The bacterial phosphocarrier protein HPr poses a problem of mixed chemistry. Its site is largely helical and sets greasy leucine and isoleucine side chains near polar and positively charged ones, so a binder has to cover the former without stranding the latter.

The HPr sequence is: MRCVDLRIVNKLGLHARASSKFIQVARQFRCNIEIGVRDGELVDAKGILNLLTLAAGKGTVLTLRVNGEDEEDALEALKSIIADRFGEAE

The starting design, a 66-residue minibinder, is: SKKEEEEEEDDTDVDKAKRLIKKLEKALEEIGDDDDDLDPDFKEEQKREIEEEIRQYKKMLEEKEE

Every structure and outcome here is computed, with each edit judged by a model's estimate of the interface and nothing measured. Edits always refer to the binder.

Round 1. How does the starting design respond to I31L in helix 2, with E45M and I50K in helix 3?

Result: The variant scores far below the start, and the model cannot place it reliably. In the starting binder, Ile31 rests on HPr's Ala16, Glu45 forms a salt bridge with Arg27, and Ile50 lies against Ile48. Methionine cannot keep that bridge and lysine brings charge to a greasy contact, so either could be responsible.

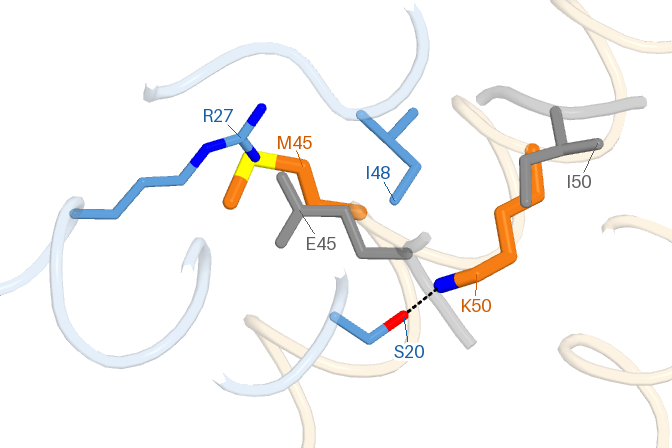
I50K and E45M near HPr's Ser20, Arg27 and Ile48, with old side chains gray, new ones orange and target residues blue. Each close-up shows one of several predicted models, with close polar atoms joined by dashes; the text goes by what most predictions agree on, which may be fewer bonds.

Round 2. What follows from D34W in the loop and E49M in helix 3?

Result: The predicted effect is neutral, so the start remains the current lead. Trp34 reaches HPr's Ser20 and Ile48, where aspartate had no stable partner. However, the pose moves, binder Glu30 loses its hydrogen bonds to His15 and Ala16, and Met49 gives up a salt bridge to Arg27. Gains and losses appear to cancel.

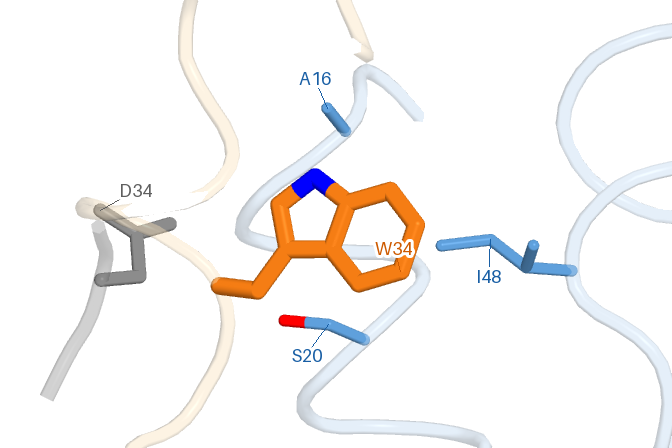
D34W near HPr's Ala16, Ser20 and Ile48, with the old binder overlaid on the new pose.

Round 3. What about L24F in helix 2 and E53R in helix 3?

Result: The pair is expected to enhance affinity, and the variant becomes the current lead. Binder Phe24 spans HPr's Leu49 and Leu52, where leucine reached only Leu49. Binder Arg53 settles against that same Leu49, which glutamate only grazed. Fuller cover of the hydrophobic patch is a plausible reason, though neither edit is tested alone.

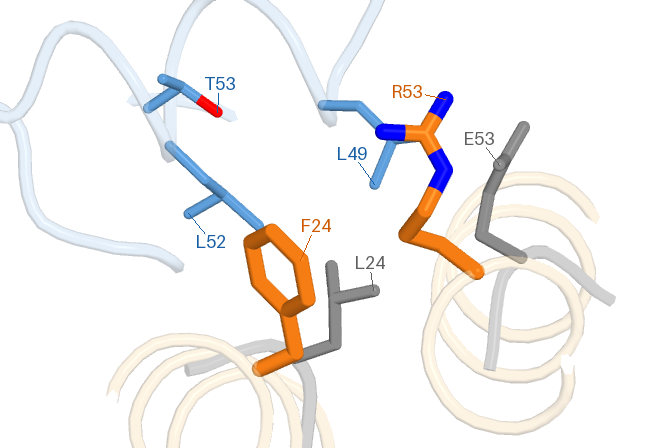
L24F and E53R beside HPr's Leu49, Leu52 and Thr53.

Round 4. How do E30F, F42S and E49M fare together?

Result: They score far below the current lead, with no dependable pose. Binder Glu30 hydrogen-bonds to HPr's His15 and to the backbone of Ala16 and Arg17, which a phenyl ring cannot do. Serine is also too small to replace binder Phe42 across Ser20, Ile23, Gln24 and Arg27. Since E49M appeared in a neutral round, the other two are likelier causes.

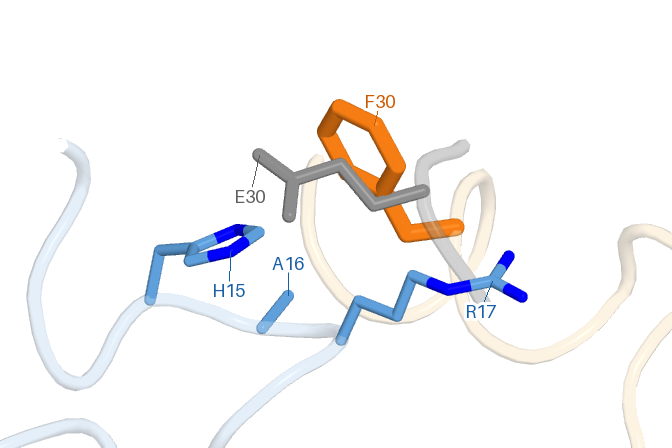
E30F beside HPr's His15, Ala16 and Arg17.

Round 5. What happens with E30R, D37P and F42V?

Result: The predicted effect is strongly negative, and the placement is again uncertain. Arginine reverses the binder's charge next to HPr's His15 and Arg17, while valine shortens the side chain lying over Gln24 and Arg27. Binder Asp37 has only glancing contacts in this lead, but proline might restrict its loop.

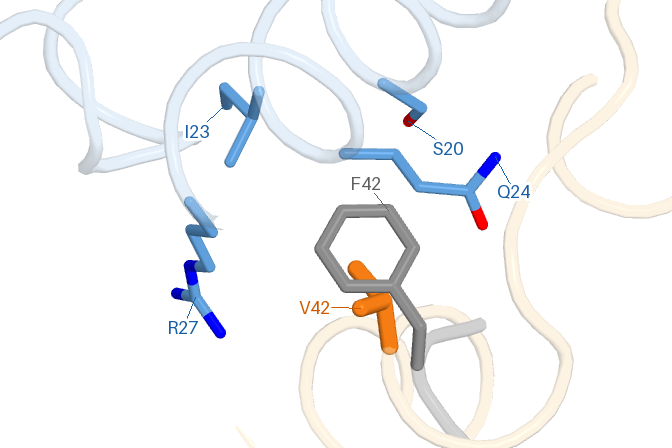
F42V near HPr's Ser20, Ile23, Gln24 and Arg27, with the variant overlaid on the earlier pose.

Round 6. Where do A27M, F42S and E49V leave the design?

Result: They are expected to reduce affinity sharply, and no reliable complex emerges. Binder Glu30 is retained this time, but serine again removes the ring at position 42. Methionine may also crowd the spot where binder Ala27 meets HPr's Leu52, and valine may miss the contacts that binder Glu49 now makes with Ile48 and Leu49.

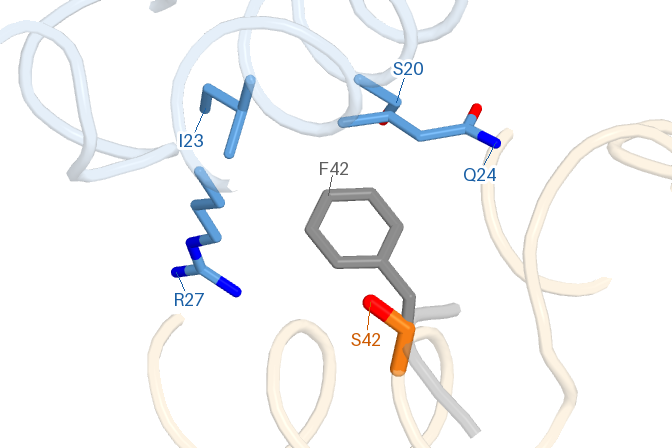
F42S facing HPr's Ser20, Ile23, Gln24 and Arg27.

Round 7. What do two tyrosines, D36Y and F42Y, bring?

Result: This variant scores below the current lead. Binder position 36 has no lasting target contact before or after. Tyr42 stays against HPr's Ile23, Gln24 and Arg27 but leaves Ser20, which binder Gln46 now hydrogen-bonds. The added hydroxyl may fit poorly, though the contacts give no clear cause.

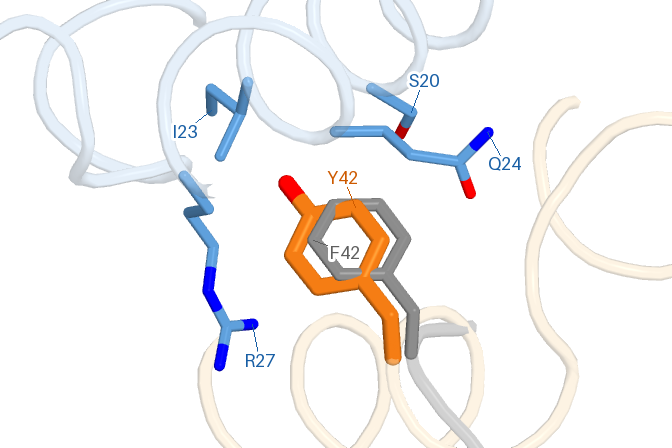
F42Y facing HPr's Ser20, Ile23, Gln24 and Arg27.

Round 8. Does exchanging two loop acids, through D36N and D37S, matter?

Result: The variant scores level with the current lead, which stays. Binder position 36 still has no steady partner, and Ser37, like the aspartate before it, only brushes the surface around HPr's Lys21. Neither charge seems to contribute much in this lead.

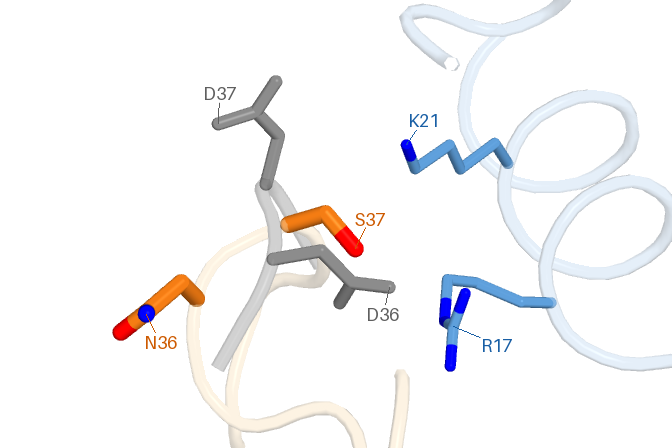
D37S and D36N near HPr's Arg17 and Lys21.

Round 9. What is the effect of E30K, L38F and E45R?

Result: A large drop in affinity is predicted. Binder Lys30 still touches HPr's Ala16 but makes none of glutamate's hydrogen bonds, and Arg45 loses the salt bridge to Arg27. Phe38 adds Gln24 to leucine's contacts with Ser20 and Lys21, yet binder Asp39 loses its backbone bond to Gln24. Two charge reversals facing a positive surface probably account for much of the drop.

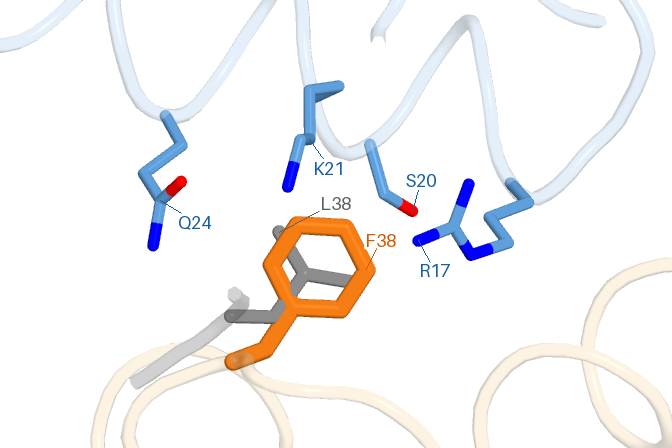
L38F beside HPr's Arg17, Ser20, Lys21 and Gln24.

Round 10. How does I31L perform alongside F42L and Q46H in helix 3?

Result: The predicted effect is positive, and this becomes the current lead. Binder Leu31 keeps the contact with HPr's Ala16. Leu42 covers just Gln24 and Arg27, while His46 takes over Ser20 and Ile23, hydrogen-bonds to Ser20 and retains glutamine's contact with Ile48. The two seem to divide the surface between them, though no edit can be credited alone. I31L also appeared in round 1, which suggests its companions caused that loss.

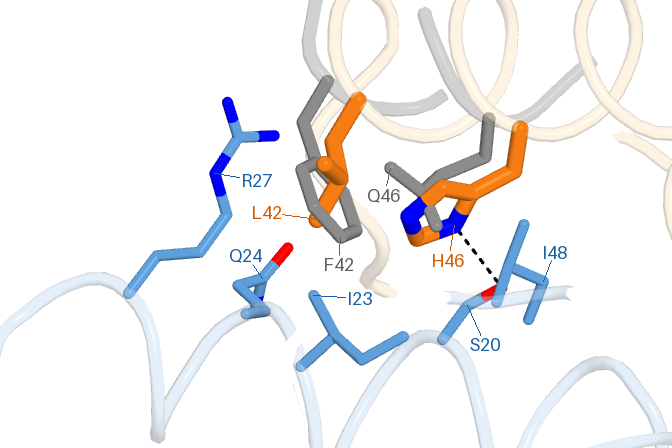
F42L and Q46H against HPr's Ser20, Ile23, Gln24, Arg27 and Ile48.

Round 11. What comes of L20F, L31V and H46F?

Result: The set scores below the current lead. Binder Phe46 covers the same residues as histidine but cannot hydrogen-bond to HPr's Ser20. The shorter Val31 only skims Ala16, and binder Phe20 loses leucine's faint touch on Thr53. The missing bond and looser packing may both count.

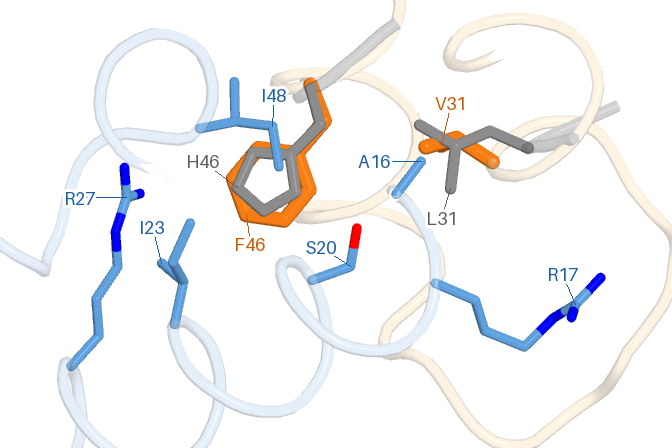
H46F and L31V near HPr's Ala16, Arg17, Ser20, Ile23, Arg27 and Ile48.

Round 12. How are D37Q and L42Y received?

Result: They are expected to reduce affinity greatly. In this lead, binder Asp37 forms a salt bridge with HPr's Lys21, which glutamine replaces with a hydrogen bond. Tyr42 meets Gln24 and Arg27 as leucine did, but binder Glu30 loses its bond to Arg17's backbone. Tyrosine at 42 has now accompanied two losses, perhaps because its bulk disturbs the fit.

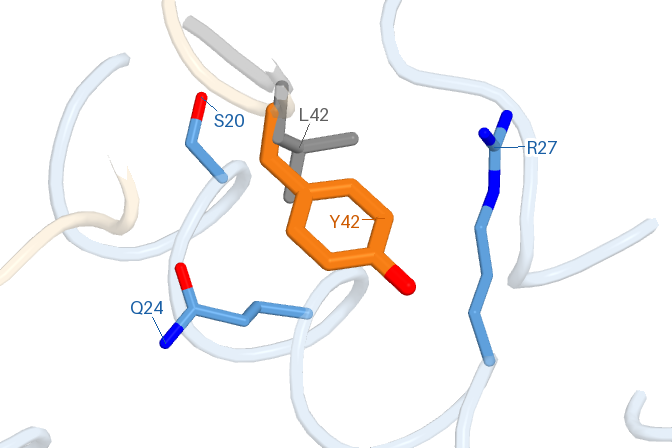
L42Y facing HPr's Ser20, Gln24 and Arg27.

Round 13. What do L38N in the loop and E49R in helix 3 do?

Result: The variant falls far below the current lead, and its pose is unresolved. Binder Leu38 had rested on HPr's Ser20 and Lys21, and Glu49 on Ile48. Asparagine offers less hydrophobic surface, while arginine adds positive charge to a helix facing HPr's Arg27. Either might unsettle the complex.

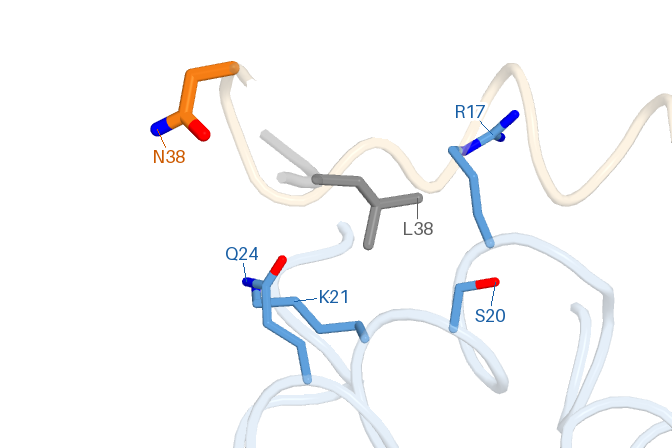
L38N near HPr's Arg17, Ser20, Lys21 and Gln24, with the variant overlaid on the earlier pose.

Round 14. What about K2P in helix 1, with D33Q and E49Q?

Result: The variant scores above the current lead and replaces it. Binder Gln33 hydrogen-bonds to HPr's Arg17, which aspartate hardly reached. Gln49 keeps the contact with Ile48, now without a charge beside that greasy residue. Either could help, even though binder Ile50 loses contact with Ile48 and Leu49. Position 2 has no steady contact with either side chain.

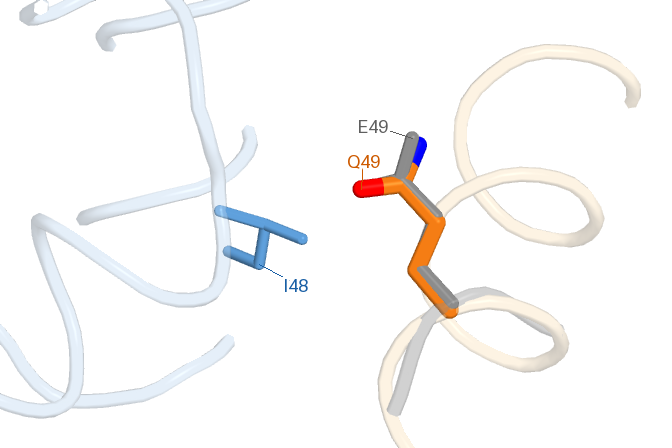
E49Q beside HPr's Ile48.

Round 15. How does the design take E30W, L31Y and L38Q?

Result: The predicted effect is negative. Binder Trp30 lies against HPr's Ala16, Arg17 and Ser20 but forfeits glutamate's hydrogen bonds, and Tyr31 makes only light contact. Gln38 bonds to Ser20 and Arg17's backbone, while the binder's His46 bond to Ser20 and Asp37 bridge to Lys21 disappear. The new contacts apparently do not repay those lost.

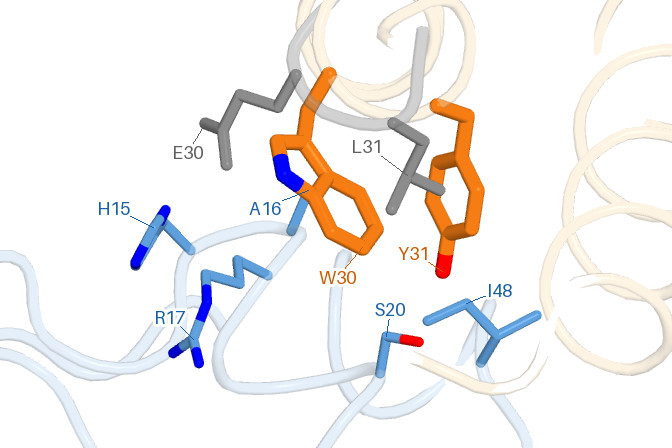
E30W and L31Y near HPr's His15, Ala16, Arg17, Ser20 and Ile48.

Round 16. What follows from A27V, L31Y and E45V?

Result: Affinity is expected to fall steeply. Binder Val27 adds HPr's Ala16 to its Leu52 contact, and Tyr31 gains hydrogen bonds to Ser20 and Ala16's backbone. But Val45 abandons the salt bridge with Arg27, and binder Glu30 loses its packing on His15 and its bond to Arg17. The lost bridge and crowding near Glu30 are both plausible causes.

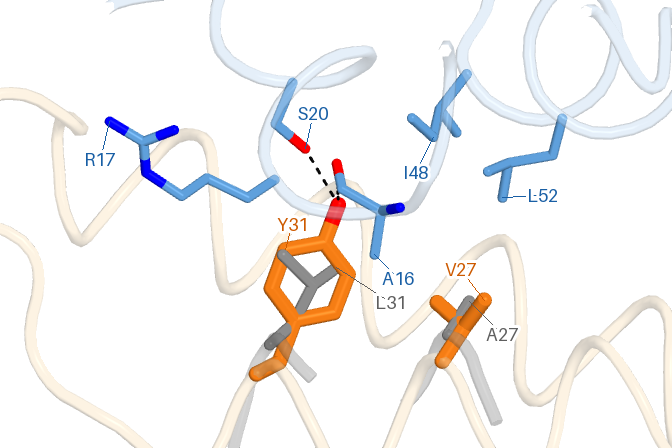
L31Y and A27V near HPr's Ala16, Arg17, Ser20, Ile48 and Leu52.

The best design is the one from round 14, carrying K2P, L24F, I31L, D33Q, F42L, Q46H, E49Q and E53R. It scores far above the start, and its interface is predicted with confidence.

Its sequence is: SPKEEEEEEDDTDVDKAKRLIKKFEKALEELGQDDDDLDPDLKEEHKRQIEERIRQYKKMLEEKEE

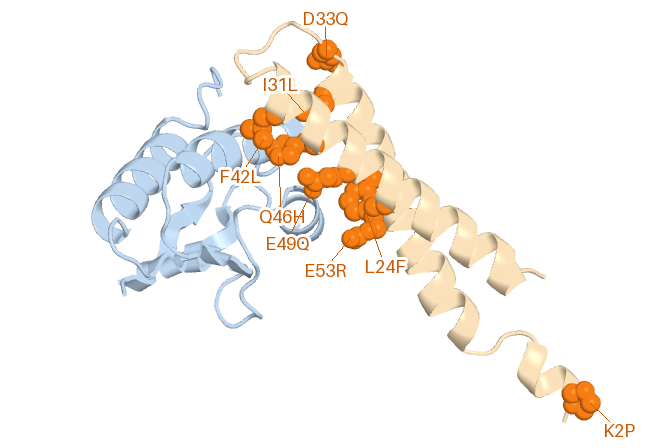
The final complex, with HPr pale blue, the binder pale orange and side chains that differ from the start as orange spheres.

The predictions favor two acidic anchors on the binder: Glu30 for HPr's His15 and the Ala16 and Arg17 backbone, and Glu45 for Arg27. Every variant replacing either scores lower, though always with other edits present. Around them, the favored polar contacts are binder His46 to Ser20, Gln33 to Arg17 and Asp37 to Lys21.

For packing, the predictions favor binder Phe24, a small Ala27, Ile50 and the long side chain of Arg53 over HPr's Leu49 and Leu52, with a neutral Gln49 beside Ile48. Medium-sized leucines suit binder positions 31, 38 and 42, facing Ala16, the Ser20 and Lys21 pair, and the Gln24 and Arg27 pair respectively. The changes to avoid are positive charge at binder positions 30 and 45, serine, valine or tyrosine at 42, polar replacements at 38, and added bulk that gains contact at the cost of established hydrogen bonds.